# Fitting an antibody to a charged sheet edge

The site on this bacterial metal-sulfur cluster assembly factor posed a mixed chemical problem: its strands presented acidic and basic side chains beside nonpolar patches and open backbone groups. A binder covering such a surface has to replace the interactions those polar groups make with water.

Target sequence: MEKKTKYNFGEKHLYYKILNRVLDPELGIGVADMGLIYDVKVDKKGFAHVVMTLTSMGCPLAPDIAADIDSIMRTTKGVKDVDIEVVWDPPWTPDKMKPEIKEMLFGC

Starting antibody Fv: VH: EVKLQESGGGLVQPGGSLKLSCATSGFTFSDYDMYWVRQTPEKRLEWVAYIYPDSSIIYYPDTVKGRFTISRDNAKNTLYLQMSRLKSEDTAMYYCARRSESGRPFYWGQGTTVTVSS VL: DIVLTQSPSSLSASLGDTITITCHASQNVWNLFSWYQQKPGNIPKLLIYKASNLHTGVPSRFSGSGSGTGFTLTISSLQPEDIATYYCQQRLYAPHTFGGGTKLEIK

Here is the predicted structure of the unmutated complex.
Amino acid sequence: MEKKTKYNFGEKHLYYKILNRVLDPELGIGVADMGLIYDVKVDKKGFAHVVMTLTSMGCPLAPDIAADIDSIMRTTKGVKDVDIEVVWDPPWTPDKMKPEIKEMLFGC
Amino acid sequence: EVKLQESGGGLVQPGGSLKLSCATSGFTFSDYDMYWVRQTPEKRLEWVAYIYPDSSIIYYPDTVKGRFTISRDNAKNTLYLQMSRLKSEDTAMYYCARRSESGRPFYWGQGTTVTVSS
Amino acid sequence: DIVLTQSPSSLSASLGDTITITCHASQNVWNLFSWYQQKPGNIPKLLIYKASNLHTGVPSRFSGSGSGTGFTLTISSLQPEDIATYYCQQRLYAPHTFGGGTKLEIK
């Protein structure tokens, strides 16, 4: 049985590497490797929509992460404007991390 | 030419039920998260339901949670709001709204009126 | 949900006046903040996006400022067509929430 995916973002995504240059300020790990980016879509007019989450509700650094995502996506060919949305569902879990990163941080 | 057309509003007694529909055209409906937003007689705007393109994520404010159910049929380009156990404070104009990109307006329908009165 | 506290709830002013409307967000929403105008009998229309950017076709007498938790809409040289209710909205955290509205009347 194939698993359903709620979002279409992973290491093969066009924007994975560039978004991964944005670091989680607490851990110093790329936000894509952390599994904080759930989806990225760019329309024909160059309007990007980034859906992201946080490791916990009320993280005071979400605006800083959003600003960094906005800045780096604007350096990408074909991107003219960026819309960023923070969601809480599905909730982030360590299983969303790149396996090598999860093992490094948690020994699993 | 994005078009959103709500229907299904009307007069209902407290405790009653209604199902609202929103027929959409002029965009790829299955790509967009959607809202139901209501405007009270006091002119307050309140979101009352939110649904992702694939229906995997749905949000309600506490004021309607357990009483309202948002759903969508992407094959029919239609958004729905099932309202149950209606209260007088649910009286409002109900708008179907498509979320837009940053710097773009929300696209709103003309609304459908729900009046909850004995 | 992010609560937006909009002030004042109503305002009466004269033609040609400059007025301000404020909105406070319960959490930092950076600059992902919008202002809408709703004239009687119409749907809300976008005025300002990303805190300070004028939407296409909006007169330059409208301006927005602020970031983080505090935001201001300023309308200078009030005109009769500015009779409306004005709403703020944050767009960083889903679901995107609205302020309570400010009803503007021209006396």
């Amino acid at each position: 049985m194939e698993k359903k995916t709620k979002y279409n973002f992973g290491e093969k995504h066009l924007y994975y590497k560039i978004l991964n240059r944005v670091l989680d300020p607490e851990l110093g790990i790329g936000v894509a490797d952390m599994g904080l980016i759930y989806d990225v879509k760019v329309d024909k007019k160059g309007f990007a929509h980034v859906v992201m989450t946080l490791t916990s509700m009320g993280c005071p650094l979400a605006p800083d992460i959003a600003a960094d995502i906005d800045s780096i996506m604007r350096t990408t060919k074909g991107v003219k404007d960026v819309d960023i949305e923070v969601v809480w569902d599905p909730p982030w879990t360590p299983d969303k991390m790149k396996p090598e990163i999860k093992e490094m941080l948690f020994g699993c | 030419e994005v078009k959103l057309q709500e229907s299904g509003g009307g007069l209902v007694q407290p405790g009653g039920s209604l199902k609202l529909s929103c027929a959409t055209s002029g965009f790829t409906f299955s790509d967009y998260d959607m809202y139901w937003v209501r405007q009270t007689p006091e002119k307050r705007l309140e979101w009352v339901a939110y649904i992702y393109p694939d229906s995997s994520i749905i949000y309600y404010p506490d004021t309607v949670k357990g009483r309202f159910t948002i759903s969508r049929d992407n094959a029919k380009n239609t958004l729905y709001l099932q309202m149950s156990r209606l209260k007088s404070e649910d009286t409002a104009m109900y708008y179907c709204a498509r979320r837009s990109e940053s710097g773009r307006p929300f696209y709103w329908g003309q609304g459908t009126t729900v009046t909850v009165s004995s | 949900d992010i609560v937006l506290t909009q002030s004042p709830s109503s305002l009466s002013a004269s033609l040609g006046d400059t007025i301000t409307i404020t909105c406070h967000a319960s959490q930092n929403v950076w600059n992902l903040f919008s202002w809408y105008q709703q004239k009687p009998g119409n749907i809300p229309k976008l005025l300002i996006y990303k805190a300070s950017n004028l939407h296409t076709g909006v007169p330059s007498r409208f301006s927005g400022s602020g970031s983080g938790t505090g935001f201001t809409l300023t309308i200078s040289s009030l005109q009769p067509e500015d009779i409306a209710t004005y709403y703020c909205q944050q767009r960083l955290y889903a679901p995107h929430t609205f302020g309570g509205g400010t009803k503007l009347e021209i006396k």

Numbering runs sequentially along each chain, not by an antibody scheme. Every structure, gain, loss and neutral result here was estimated by computation, not measured. Each candidate was made from the best design so far.

## Heavy-chain CDR2 and the light-chain loops

Candidate 1 had arginine in place of heavy-chain Tyr52, aspartate in place of heavy-chain Pro53 and serine in place of light-chain Ala94. The tyrosine had rested on target Tyr7, the proline had no lasting partner, and the alanine had touched target Glu85 and paired backbones with Val86. The result was a predicted gain, and these edits were carried forward. Arginine formed a salt bridge with target Asp39 and a hydrogen bond with His49, aspartate paired with target Lys41, and serine kept the backbone pairing while reaching target Val87 and Trp88. Matching neighbouring opposite charges plausibly helped, though no edit was isolated.

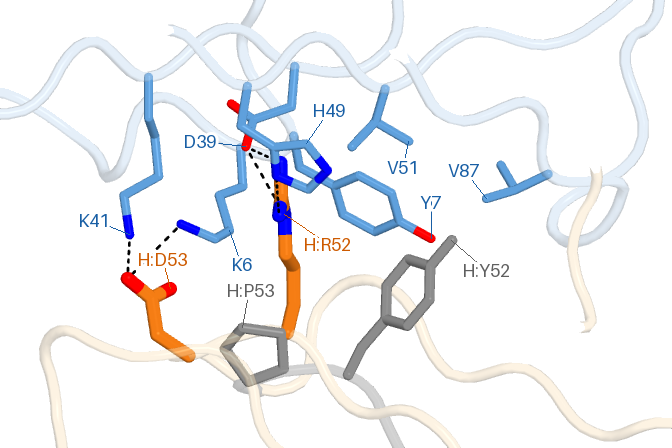
Arginine and aspartate (orange) in place of heavy-chain Tyr52 and Pro53 (gray), with target Tyr7, Asp39, Lys41 and His49 (blue). The close-ups each come from a single predicted structure, whose polar contacts are dashed; the text counts only contacts that most of the models share.

Candidate 2 put valine and serine in place of heavy-chain Tyr35 and Asp54, which made little contact, and threonine and proline in place of light-chain Leu92 and Ser94, both backbone-bonded to target Val86. It was predicted to weaken binding greatly. No reliable pose emerged, but proline lacks an amide hydrogen and may have disrupted the pairing.

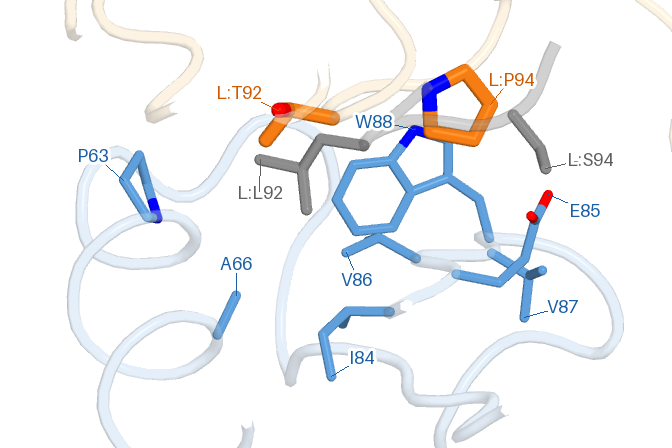
Threonine and proline in place of light-chain Leu92 and Ser94, with target Pro63, Val86 and Trp88.

Candidate 3 carried tyrosine and leucine in place of heavy-chain Arg52 and Asp53, the partners of target Asp39 and Lys41. It also had serine in place of light-chain Trp30, which covered the target helix from Pro63 to Asp70, and alanine in place of light-chain Leu32, which touched target Ile84. A large predicted loss followed. Only the tyrosine held a contact, hydrogen-bonding to target Asp39. Lost charge pairs and reduced nonpolar burial could both have contributed.

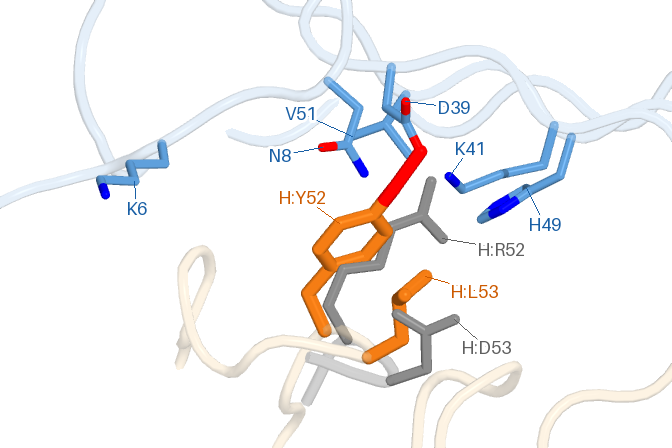
Tyrosine and leucine in place of heavy-chain Arg52 and Asp53, with target Asp39, Lys41 and His49.

Candidate 4 had glutamates in place of heavy-chain Asp53 and Asp54, the former paired with target Lys41. It added phenylalanine in place of light-chain Asn28, beside target Pro63, and aspartate in place of light-chain Tyr93, against target Ala62, Val86 and Trp88. Binding was predicted to diminish sharply, and the complex could not be modelled confidently. Putting a carboxylate against that nonpolar patch was one possible cause.

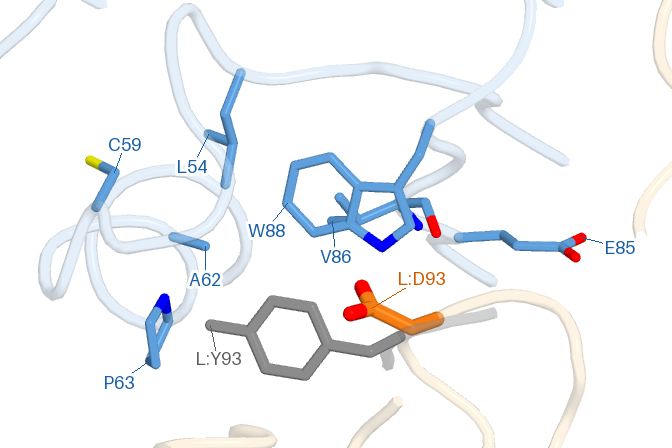
Aspartate in place of light-chain Tyr93, overlaid on the earlier pose, with target Ala62, Val86 and Trp88.

## The heavy-chain loops across the sheet

Candidate 5 introduced leucine in place of heavy-chain Ser102, which lay against target Phe47. Predicted binding was essentially unchanged, and the edit was not kept. Leucine settled against target Asp83, a charged neighbour that presumably offered a hydrocarbon little.

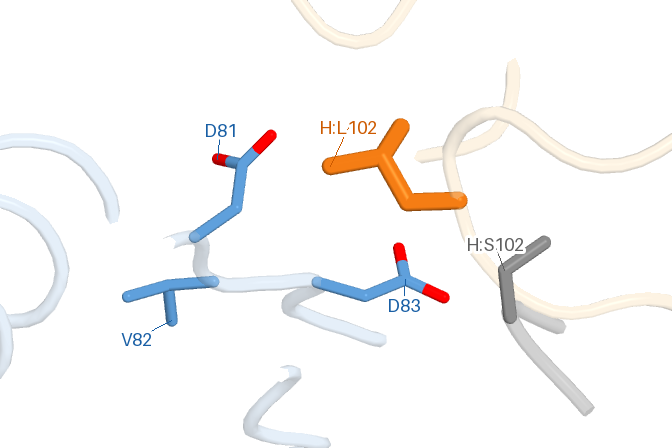
Leucine in place of heavy-chain Ser102, with the old binder overlaid on the new pose beside target Asp81, Val82 and Asp83.

Candidate 6 combined asparagine, glutamate and phenylalanine in place of heavy-chain Asp31, Asp53 and Ser56 with proline in place of light-chain Tyr49. Only heavy-chain Asp53 had held a firm contact, with target Lys41. The predicted effect was neutral, and the edits were set aside. None of the new residues engaged the target steadily, and heavy-chain Arg52 lost target Asp39 and His49. The contacts did not explain this tolerance.

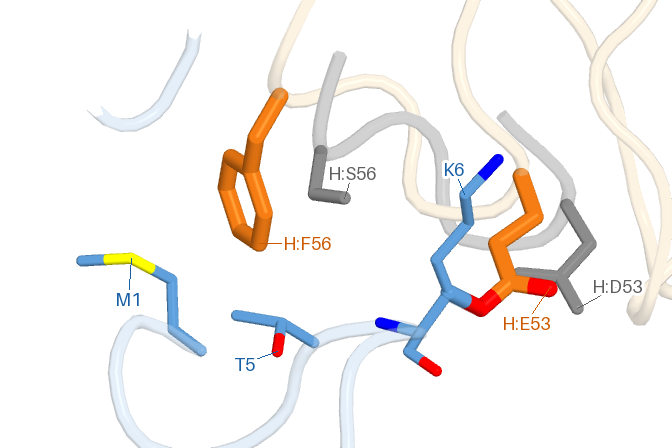
Glutamate and phenylalanine in place of heavy-chain Asp53 and Ser56, with the old binder overlaid on the new pose beside target Met1, Thr5 and Lys6.

Candidate 7 had alanine in place of heavy-chain Arg52, the partner of target Asp39 and His49. This edit was predicted to weaken binding. Alanine made no lasting contact, suggesting that arginine's reach or charge mattered, although candidate 6 had shed the same contacts without a predicted cost.

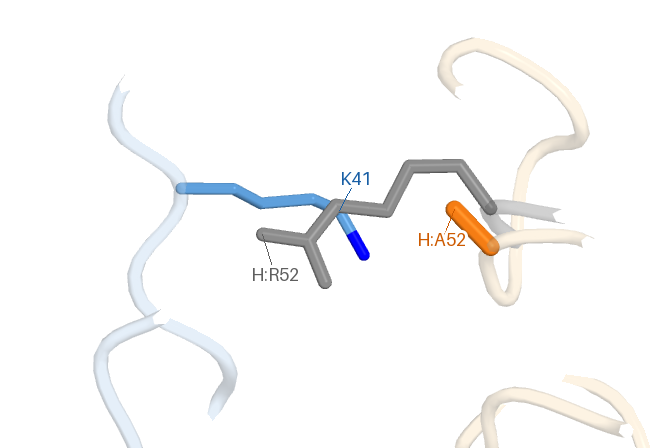
Alanine in place of heavy-chain Arg52, with the old binder overlaid on the new pose beside target Lys41.

Candidate 8 put tyrosine in place of heavy-chain Arg104, which formed a salt bridge with target Asp81. It was predicted to boost binding and became the best design so far. Tyrosine itself found no steady partner, but heavy-chain Asp31, Tyr32 and Asp54 gained polar contacts with target Lys44, Lys45 and Lys41, respectively, while heavy-chain Arg99 lost its bridge to target Asp83. The benefit seemed indirect, perhaps from removing positive charge near a lysine-rich stretch.

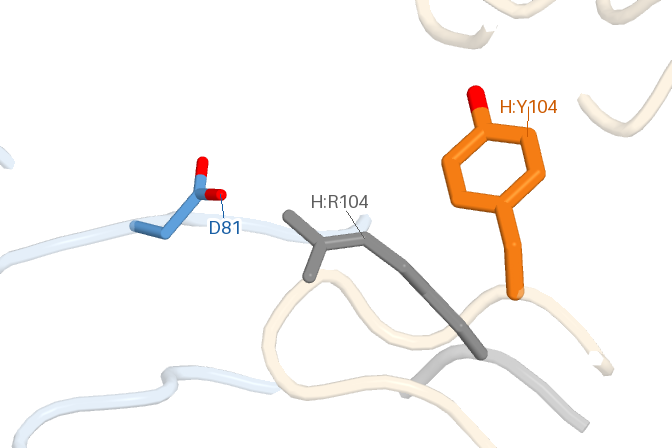
Tyrosine in place of heavy-chain Arg104, with target Asp81.

## The acidic strand and its flanks

Candidate 9 had lysine in place of light-chain Arg91, which paired with target Asp83. The outcome was a predicted loss. Lysine only grazed target Ile84, so in this setting the shorter side chain apparently failed to hold the salt bridge despite keeping the charge.

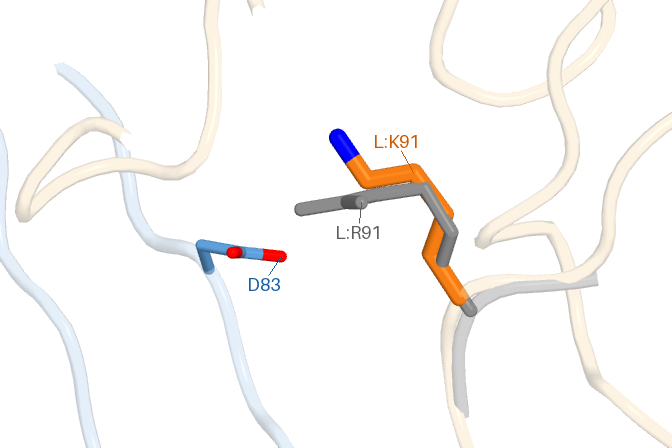
Lysine in place of light-chain Arg91, with target Asp83.

Candidate 10 carried tryptophan in place of heavy-chain Tyr59, which hydrogen-bonded to target Tyr7 and lay over Glu85 and Val87. Predicted binding stayed about level, and the edit was not retained. The larger ring kept those contacts and added target His49 and Val51, while heavy-chain Ser102 lost a hydrogen bond to target Asp81. These changes may have offset each other.

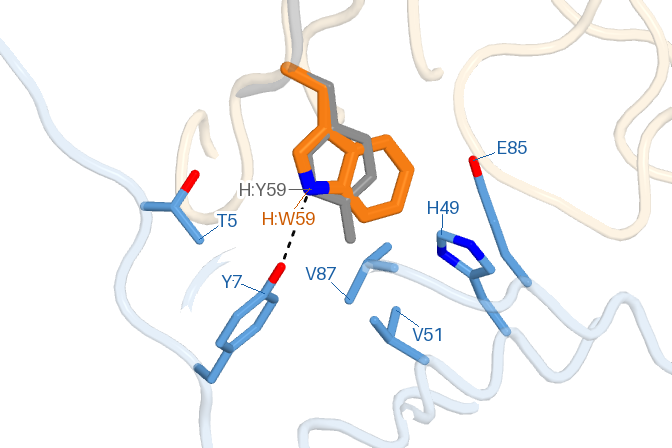
Tryptophan in place of heavy-chain Tyr59, with target Tyr7, His49, Val51, Glu85 and Val87.

Candidate 11 had threonine in place of heavy-chain Ile58, which contacted target Lys3 and Thr5, and leucine in place of heavy-chain Arg99, which bridged to target Asp43 and touched Phe47. It also put isoleucine in place of light-chain Leu92, against target Pro63 and Val86. The predicted loss was large, with no dependable binding geometry. Removing the charge or adding a branch beside the paired backbone might have been responsible.

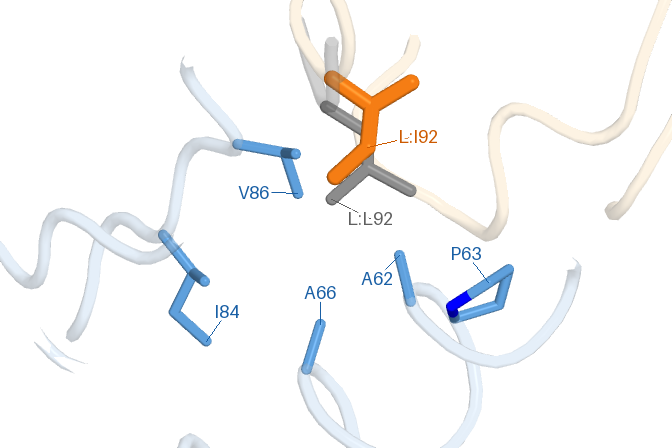
Isoleucine in place of light-chain Leu92, overlaid on the earlier pose, with target Pro63, Ile84 and Val86.

Candidate 12 put glycine in place of heavy-chain Asp31, the partner of target Lys44, and asparagine and alanine in place of light-chain Leu32 and Ser94, which lay along target Ile84, Val86 and Val87. Together they were predicted to diminish binding. Glycine lost the salt bridge, asparagine traded packing for a hydrogen bond to the target Ile84 backbone, and alanine preserved the pairing with target Val86. The first two changes seemed the likelier causes.

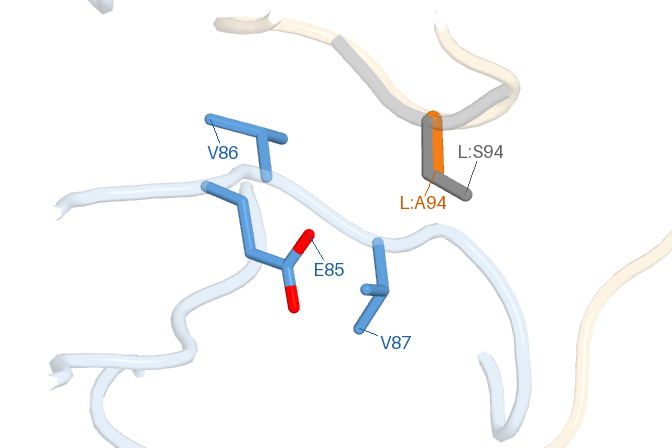
Alanine in place of light-chain Ser94, with target Glu85, Val86 and Val87.

Candidate 13 had leucine, histidine and leucine in place of heavy-chain Ile57, Tyr59 and Gly103, plus proline in place of light-chain Ser94. The isoleucine and tyrosine had both contacted target Tyr7, the glycine had brushed target Phe47 and Asp83, and the serine had paired with target Val86. Binding was predicted to weaken markedly. Both leucines made packing contacts and histidine hydrogen-bonded to target Glu85, but proline lost the backbone pairing. As in candidate 2, proline was a plausible but unisolated cause.

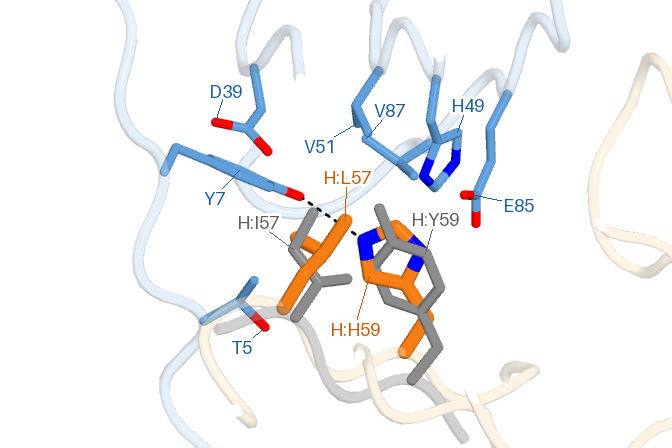
Leucine and histidine in place of heavy-chain Ile57 and Tyr59, with target Thr5, Tyr7, Glu85 and Val87.

Candidate 14 had leucine, methionine and aspartate in place of heavy-chain Ser102, Pro105 and Phe106, plus lysine in place of light-chain Arg91. The serine had hydrogen-bonded to target Asp81, the arginine had paired with target Asp83, and the others lacked steady contacts. The set was predicted to strengthen binding and was carried forward. Leucine nestled against target Phe47, Asp81 and Val82, while both the lysine and heavy-chain Arg99 bridged to target Asp83. Neither leucine nor lysine had helped alone, so methionine and aspartate, although clear of the target, may have reshaped the loop to accommodate them.

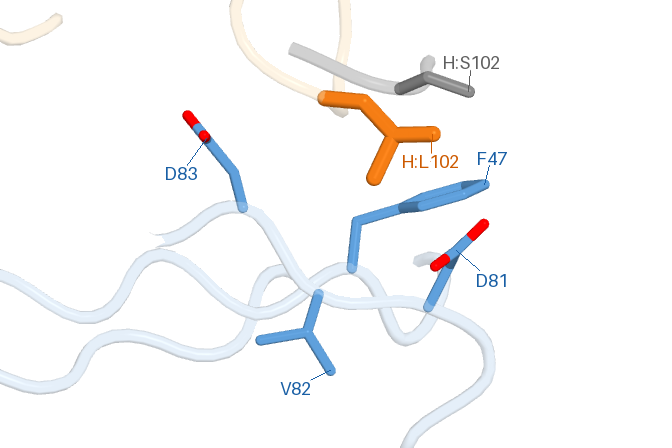
Leucine in place of heavy-chain Ser102, with target Phe47, Asp81, Val82 and Asp83.

Candidate 15 put alanine in place of heavy-chain Tyr50, which skimmed target His49, and tyrosine in place of heavy-chain Ile57, which touched target Thr5, Tyr7 and Asp39. It added methionine in place of light-chain Tyr93, against target Ala62, Val86 and Trp88. A large predicted loss resulted. Alanine made no steady contact, tyrosine exchanged target Asp39 for Val87, methionine missed target Ala62, and the bridge to target Lys44 disappeared. Poorer fit at several points was a likely explanation.

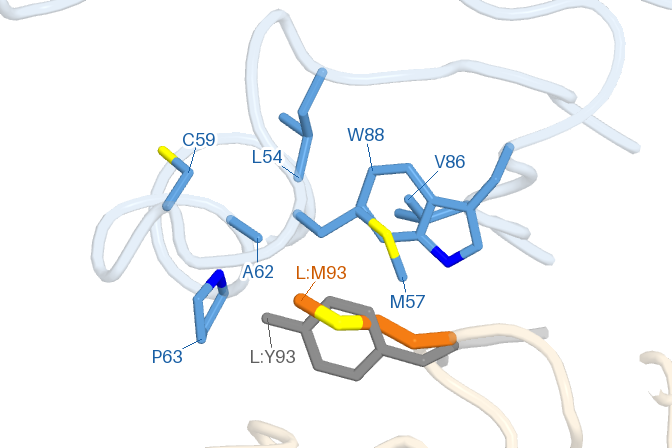
Methionine in place of light-chain Tyr93, with target Ala62, Val86 and Trp88.

## The whole interface

Candidate 14 was the best overall, with a large predicted gain over the start. It combined its own edits with those of candidates 1 and 8.

Final sequence: VH: EVKLQESGGGLVQPGGSLKLSCATSGFTFSDYDMYWVRQTPEKRLEWVAYIRDDSSIIYYPDTVKGRFTISRDNAKNTLYLQMSRLKSEDTAMYYCARRSELGYMDYWGQGTTVTVSS VL: DIVLTQSPSSLSASLGDTITITCHASQNVWNLFSWYQQKPGNIPKLLIYKASNLHTGVPSRFSGSGSGTGFTLTISSLQPEDIATYYCQQKLYSPHTFGGGTKLEIK

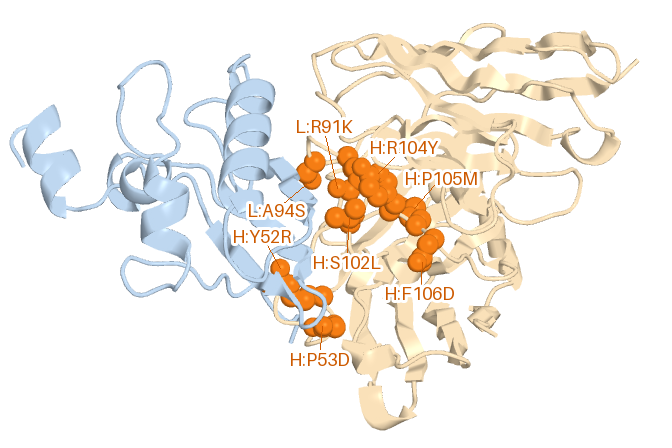
The final complex, with the target pale blue, the binder pale orange and side chains that differ from the start as orange spheres.

The predictions favored backbone pairing of light-chain Leu92 and Ser94 with target Val86. Around it, they favored aromatic light-chain Trp30 and Tyr93 over the helix and adjoining nonpolar patch, and aliphatic light-chain Leu32 on target Ile84. Heavy-chain Ile57 and a tyrosine or tryptophan at heavy-chain position 59 covered target Tyr7, while heavy-chain Leu102 suited target Phe47 in the edited loop.

They also favored locally matched charges: heavy-chain Arg52 against target Asp39, heavy-chain Asp31 and Asp53 against target Lys44 and Lys41, and positive side chains at heavy-chain position 99 and light-chain position 91 against target Asp83. Neutral tyrosine was preferred to arginine at heavy-chain position 104.

Single edits argued against alanine at heavy-chain position 52 and against lysine alone at light-chain position 91. Combined edits argued, less specifically, against proline at light-chain position 94, replacing the light-chain aromatics at positions 30 and 93, putting β-branched residues at light-chain position 92, and removing the charge of heavy-chain Arg99.